# Nanobody mutations against a SnoaL-like domain-containing protein

Target, a SnoaL-like domain-containing protein: MSKTSPEQNKALVLAAFDTLFNKRDYAAAERFWSDKYIQHSAHIEPGRDGLFNLIRSIPDSLRYEHGPILAEGDYVIVHGRFSGHGRPAAWIAADIVRIENGKLAEHWDVLQDEANQAESKSGLPMFGDRFPA

Starting nanobody, numbered sequentially: EVQLVESGGGLVQAGGSLRLSCAASGFTFTNGNRTWYRQAPGKEREWVAAISGSGNTYYADSVKGRFTISRDNSKNTVYLQMNSLKPEDTAVYYCNVLQIIGANGFESYWGQGTQVTVSS

Modelled complex:
């Protein structure tokens, strides 16, 4: 029995996210997502089609950046930033992905609108080293 | 508030053409793509075509070369020109727009649909 390692799982998730969110290469993205993919996000309709159709509905300017990424067992958690979706504030995301048979099989997330410096009580950015411009 | 109204459906013979319209009202801004979906009896709704705010167009493989999406911003209307129609294109066609308010405000608006029936 050969499972993908946590290191391999992190690489799979980053490649999958770049392919779908940044490149919008849906044919290539199908290689990363299971055809039995399970979506838990409250804003995404079921299955791989639900995810891909949501992305098709978002402006062409959408960009994804990853921050810290952690993996244990079959799970990956990645901190990230989605910008260019048509509103001034980016989304800061935590995405949780379960890997099965070398594919993205199941997903949960939380999203929050990115705070600028004036909105921040901590005085520190939600993502990266700098507040958004 | 946001309303989408499809029109232009009907009965047509295979090989024929139809032009669907989707008139939109109630927008204060538009940030999502304008999209056509279809749903045949007993099947899941499927994505057909989209046009972005910048005018880029996208199509499902099953309709490429036969369908053309376009828009008229002065009328706030999106069109789907459907040529070389096949019986497999028989479905209710819906237009859709995603309006993004924020991280917790994904609002998807749908029209009531227009029936397209392609007889063999």
């Amino acid at each position: 029995m050969s499972k993908t390692s946590p290191e391999q799982n992190k690489a799979l998730v980053l490649a999958a996210f770049d392919t779908l969110f940044n490149k919008r290469d849906y044919a290539a993205a199908e290689r990363f997502w299971s055809d039995k993919y399970i979506q838990h996000s409250a804003h995404i309709e079921p299955g791989r089609d639900g995810l891909f159709n949501l992305i098709r509905s978002i402006p062409d300017s959408l960009r994804y950046e990853h921050g810290p990424i952690l993996a244990e067992g079959d799970y990956v958690i990645v901190h990230g930033r989605f910008s260019g979706h048509g509103r001034p504030a980016a989304w800061i995301a935590a995405d949780i992905v379960r890997i099965e048979n070398g594919k993205l099989a199941e997903h949960w997330d939380v999203l929050q609108d990115e705070a600028n410096q004036a909105e921040s009580k901590s005085g520190l950015p939600m993502f990266g080293d700098r507040f958004p411009a | 508030e946001v309303q989408l109204v499809e029109s232009g459906g009907g009965l047509v013979q295979a090989g024929g053409s139809l032009r669907l319209s989707c008139a939109a009202s109630g927008f204060t801004f538009t940030n999502g793509n304008r999209t056509w979906y279809r749903q045949a009896p007993g099947k899941e709704r499927e994505w057909v075509a989209a046009i972005s705010g910048s005018g880029n167009t996208y199509y499902a493989d099953s309709v490429k070369g036969r369908f053309t999406i376009s828009r008229d911003n002065s009328k706030n209307t999106v069109y789907l020109q459907m040529n070389s129609l096949k019986p497999e294109d028989t479905a209710v066609y819906y237009c859709n727009v995603l309006q993004i308010i924020g991280a917790n405000g994904f609002e998807s608006y749908w029209g009531q649909g227009t029936q397209v029936t392609v007889s063999s």

All structures and binding outcomes here are computed predictions, not laboratory measurements.

## Leucine in place of Phe29, glycine in place of Leu98, tyrosine in place of Phe106

The binder's Phe29, in CDR1, rests against target Arg87. In CDR3, Leu98 meets target Ser57, and Phe106 lies against target His43, Trp91 and Leu111. Does this variant gain or lose affinity?

It loses much of its predicted affinity, and no reliable pose emerges. Glycine removes a packing side chain and may loosen CDR3, though any of the mutations could contribute.

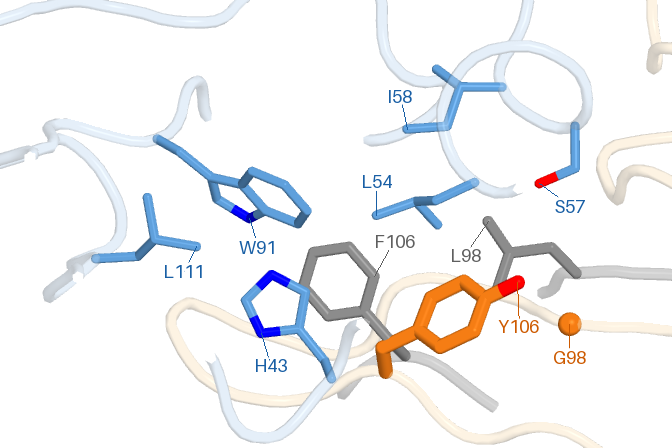
Binder Tyr106 and Gly98 near target His43, Ser57 and Trp91, with old side chains gray, new ones orange and target residues blue. Each close-up shows one of several predicted models, with close polar atoms joined by dashes; the text follows the consensus of the predictions, so the two can differ.

## Asparagine in place of Leu98, serine in place of Gly102, glutamate in place of Ala103

Within CDR3, Leu98 contacts target Ser57, and Gly102 grazes target Trp91 and Asp113. Ala103 nestles against target Trp91, Leu111, Gln112 and Asp113, hydrogen-bonding to the last through its backbone. What's the verdict?

Unfavourable: predicted binding is far weaker, with no dependable placement. Glutamate may be too large here, and its charge could repel Asp113.

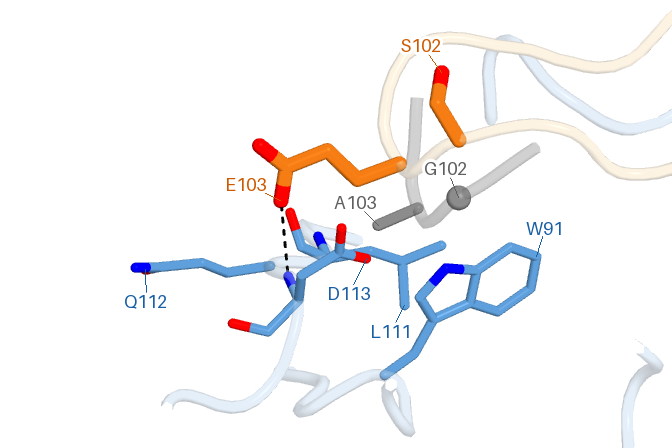
Binder Glu103 and Ser102 near target Trp91, Leu111 and Asp113.

## Alanine in place of Gly32, leucine in place of Ile100, leucine in place of Gly102

CDR1's Gly32 skims target Ser57 and Pro59, while Gly102 skims target Trp91 and Asp113. CDR3's Ile100 fits against target Ile58, His85, Arg87 and Trp91. Would you expect these mutations to help engagement?

No, they should greatly hinder it, and the pose becomes uncertain. Leucine branches differently from isoleucine and may fit poorly, or the replaced glycines may crowd their loops.

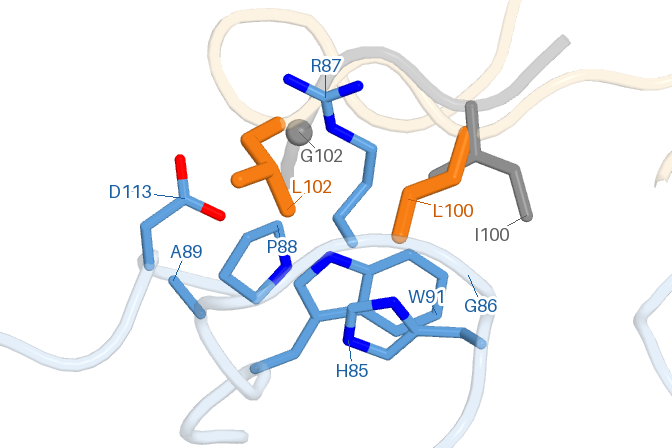
Binder Leu100 and Leu102, overlaid on the earlier pose, near target His85, Arg87 and Trp91.

## Tryptophan in place of Asn96, phenylalanine in place of Ala103

Asn96, at the base of CDR3, brushes target Ser57. Ala103 sits against target Trp91 and the strand from Leu111 to Asp113. What's the binding outcome?

A large predicted reduction, without a convincing pose. There may be too little room for one or both aromatic rings.

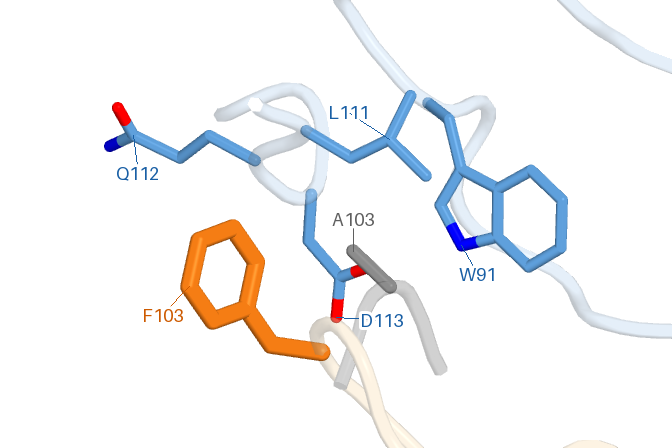
Binder Phe103 near target Trp91, Leu111, Gln112 and Asp113.

## Glycine in place of Ile101, serine in place of Gly102, arginine in place of Asn104

In CDR3, Ile101's backbone hydrogen-bonds to target Arg87. Gly102 lightly touches target Trp91 and Asp113, and Asn104 grazes target Leu111. Does this step hurt binding?

Yes, predicted binding suffers badly, and the binder has no trustworthy placement. Glycine retains the backbone bonding groups, so altered loop shape or arginine's bulk seems a likelier cause.

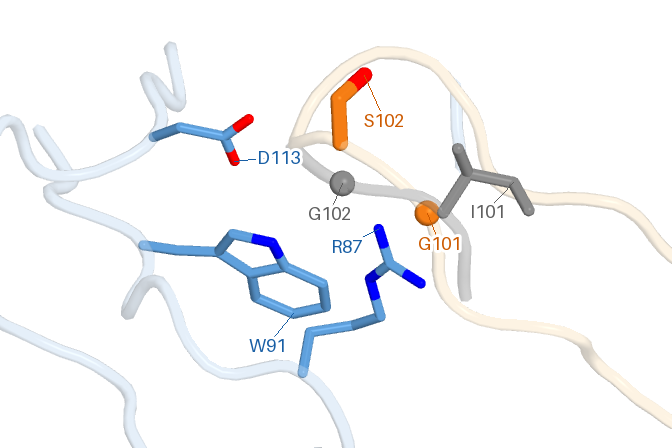
Binder Gly101 and Ser102 near target Arg87, Trp91 and Asp113.

## Arginine in place of Ile100, leucine in place of Ala103

Ile100 lies against target Ile58, His85, Arg87 and Trp91, and Ala103 against target Trp91 and Leu111 to Asp113. Is affinity lost or gained?

Predicted affinity falls steeply, leaving the pose unresolved. Arginine could bring positive charge near Arg87, while leucine may overfill alanine's space.

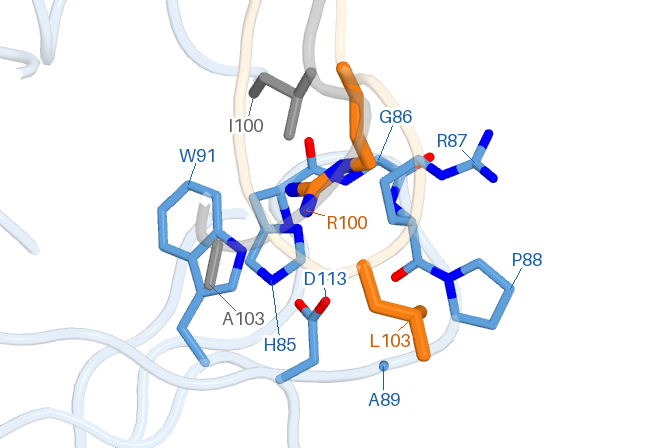
Binder Arg100 and Leu103, overlaid on the earlier pose, near target Arg87, Trp91 and Asp113.

## Serine in place of Gly102, threonine in place of Gly105, arginine in place of Phe106

Gly102 brushes target Trp91 and Asp113, and Gly105 makes no lasting contact. Phe106 rests on target His43, Trp91 and Leu111. What's the verdict here?

Favourable: predicted binding improves, and this variant replaces the starting design as the current lead. Ser102 still touches only lightly, and Thr105 has no steady partner. Arg106 keeps His43 and Trp91 but gives up Leu111, plausibly because arginine's flat tip also suits aromatic rings.

The binder's unchanged Asn104 gains hydrogen bonds to target His43 and the Leu111 backbone. The loop may have settled better, though no single mutation can be credited.

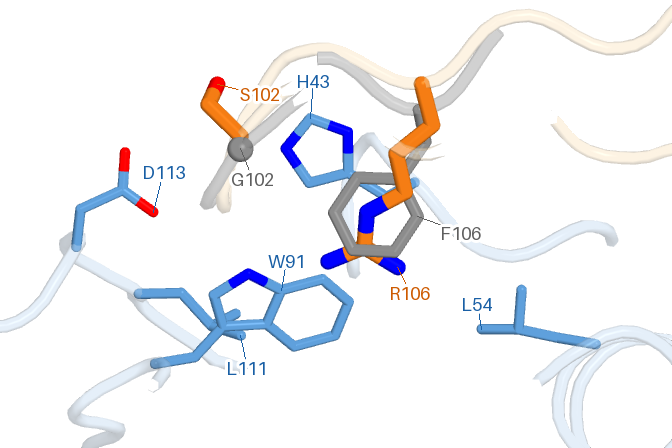
Binder Arg106 and Ser102 near target His43, Trp91 and Asp113.

## Aspartate in place of Asn56, valine in place of Ala103

CDR2's Asn56 hydrogen-bonds to target Asp60. Ala103 tucks against target Trp91 and Leu111 to Asp113. Should this pair help the binder engage?

No, modelled engagement is far poorer than the current lead's. Asp56 puts negative charge beside Asp60, and binder Tyr58 stops packing there. Val103 keeps alanine's neighbours but loses the backbone bond to Asp113, and both Asn104 hydrogen bonds disappear. Repulsion and a displaced CDR3 probably both contribute.

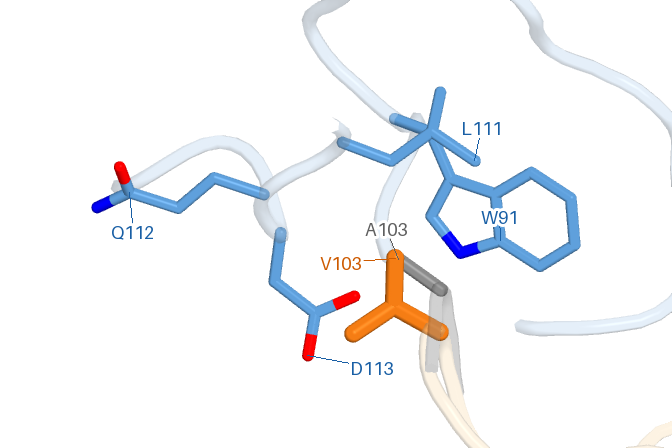
Binder Val103 near target Trp91, Leu111, Gln112 and Asp113.

## Threonine in place of Ser102, lysine in place of Arg106

Ser102 skims target Trp91 and Asp113, while Arg106 leans on target His43 and Trp91. What happens to binding?

A reduction is predicted. Thr102 touches as lightly as serine, but Lys106 keeps only Trp91. Binder Asn104 loses its His43 bond, and Ala103 its packing against Asp113. Lysine preserves the charge, so arginine's shape may matter, although threonine could also shift the loop.

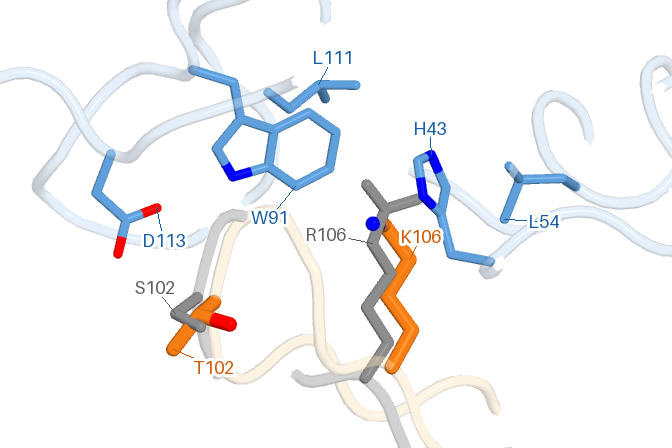
Binder Lys106 and Thr102 near target His43, Trp91 and Asp113.

## Aspartate in place of Asn33, threonine in place of Ser54, arginine in place of Ser102

CDR1's Asn33 hydrogen-bonds to the backbones of target Arg56 and Ile58, and both packs and pairs backbones with target Ser57. CDR2's Ser54 grazes target Asp60, and Ser102 grazes target Trp91 and Asp113. Would these mutations harm binding?

Yes, severely in the prediction, which finds no secure pose. Aspartate lacks asparagine's side-chain hydrogen-bond donor, which may undo the backbone grip, but the other mutations could share responsibility.

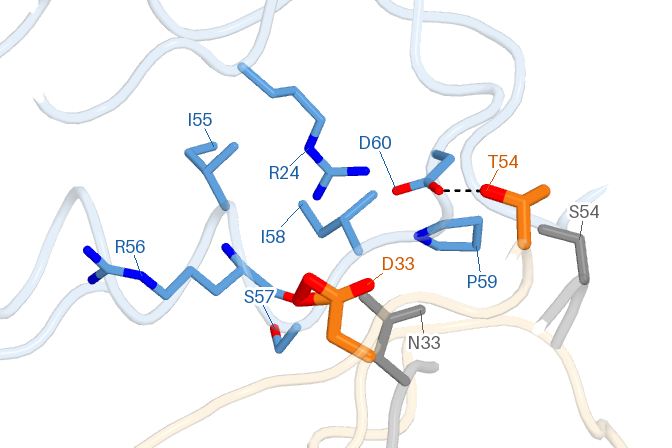
Binder Asp33 and Thr54 near target Arg56, Ser57, Ile58 and Asp60.

## Leucine in place of Ala103, serine in place of Arg106

Both binder residues contact target Trp91. Ala103 also meets target Leu111 to Asp113, and Arg106 meets target His43. Does affinity rise or fall?

Computed affinity falls sharply, and no clear pose remains. Leucine may crowd the strand, while serine is probably too short to cover the rings.

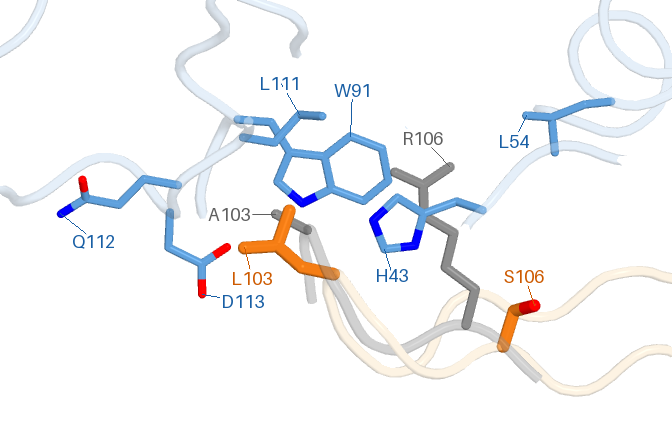
Binder Leu103 and Ser106 near target His43, Trp91 and Leu111.

## Isoleucine in place of Glu107, arginine in place of Ser108

Neither of these CDR3 residues touches the target consistently. What's the verdict on this step?

Favourable: modelled binding strengthens, and both mutations join the current lead. Arg108 hydrogen-bonds to target Ser57, presumably helped by its longer reach. Ile107 makes no steady contact, so any contribution from it is probably indirect.

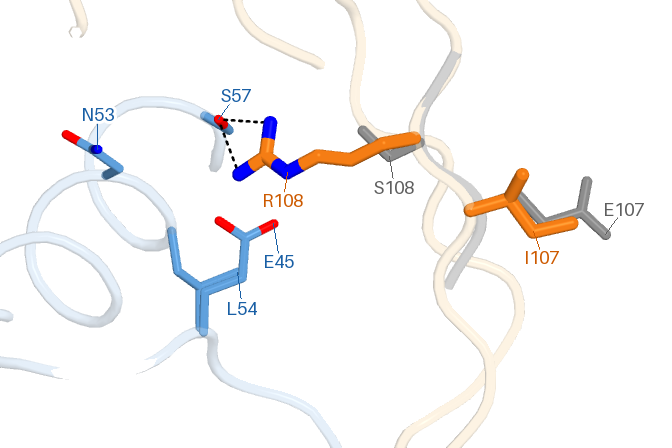
Binder Arg108 and Ile107 with target Asn53, Leu54 and Ser57.

## Aspartate in place of Ile100, tyrosine in place of Ser102

Ile100 contacts target Ile58, His85, Arg87 and Trp91, and Ser102 brushes target Trp91 and Asp113. Would you expect better engagement?

No, predicted engagement is much weaker and the placement unreliable. Aspartate probably suits this largely nonpolar patch poorly despite nearby Arg87, and tyrosine may crowd the loop.

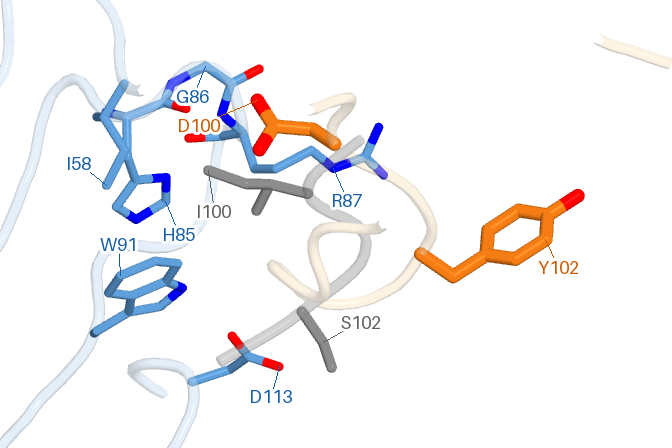
Binder Asp100 and Tyr102, overlaid on the earlier pose, near target Ile58, Arg87 and Trp91.

## Serine in place of Thr30, arginine in place of Asn56

CDR1's Thr30 has no regular target partner, while Asn56 hydrogen-bonds to target Asp60. What's the outcome for binding?

No meaningful shift is predicted, and the current lead stays. Ser30 grazes target Pro59 and Gly86. Arg56 loses the hydrogen bond and only brushes target Lys23 and Asp60, while binder Tyr58 gains packing against target Tyr26. These changes may roughly cancel.

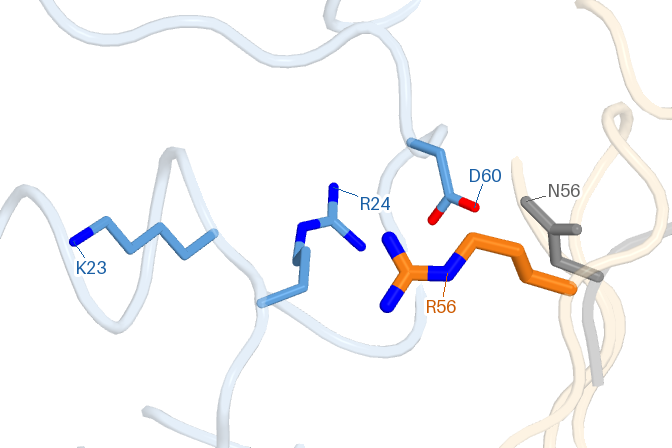
Binder Arg56 near target Lys23, Arg24 and Asp60.

## Glutamate in place of Ile101, threonine in place of Asn104

In the current lead, Ile101 just reaches target Arg87, and Asn104 hydrogen-bonds to target His43 and the Leu111 backbone. Does this pair hurt binding?

Yes, predicted binding weakens. Glu101 only grazes Arg87, forming no salt bridge. Thr104 packs against His43 and bonds to it through its backbone, but loses the Leu111 bond, perhaps because threonine is shorter.

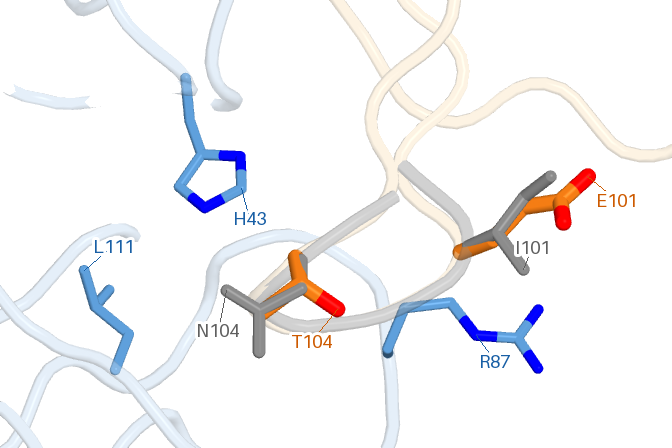
Binder Thr104 and Glu101 near target His43, Arg87 and Leu111.

## What the predictions favor

The best design carries Ser102, Thr105, Arg106, Ile107 and Arg108. Its modelled interface is confident, and its predicted binding is far better than at the start.

Final sequence: EVQLVESGGGLVQAGGSLRLSCAASGFTFTNGNRTWYRQAPGKEREWVAAISGSGNTYYADSVKGRFTISRDNSKNTVYLQMNSLKPEDTAVYYCNVLQIISANTRIRYWGQGTQVTVSS

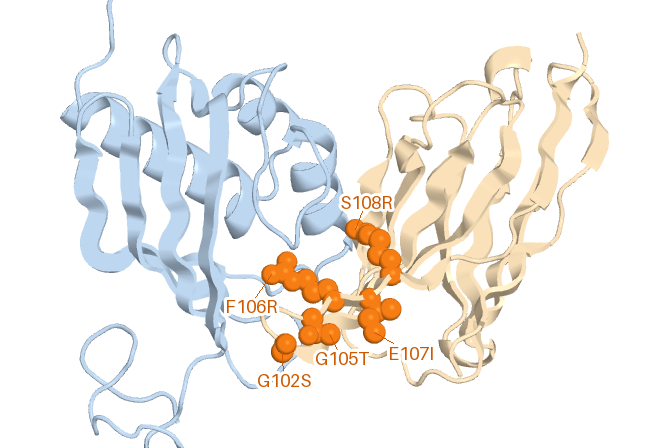
The final complex, with the target pale blue, the binder pale orange and side chains that differ from the start as orange spheres.

Every step combines mutations, so preferences at individual positions are inferences.

Around target Trp91, the predictions favor hydrophobic isoleucine at binder position 100 and small alanine at 103, with glycine or serine at 102. Asn104 supplies an amide for target His43 and Leu111, and arginine at 106 appears to cover His43 and Trp91 better than lysine.

Around target Ser57, they favor Asn33 for backbone hydrogen bonds, Leu98 for packing and Arg108 for polar reach, with framework Trp47 against target Arg56. Target Asp60 is met by neutral hydrogen-bond donors on binder Ser52, Asn56 and Tyr58, although Asn56 appears replaceable.

The predictions argue against enlarging binder Ala103, replacing Ile100, removing the amides at 33 and 104, or placing negative charge beside target Asp60 or Asp113.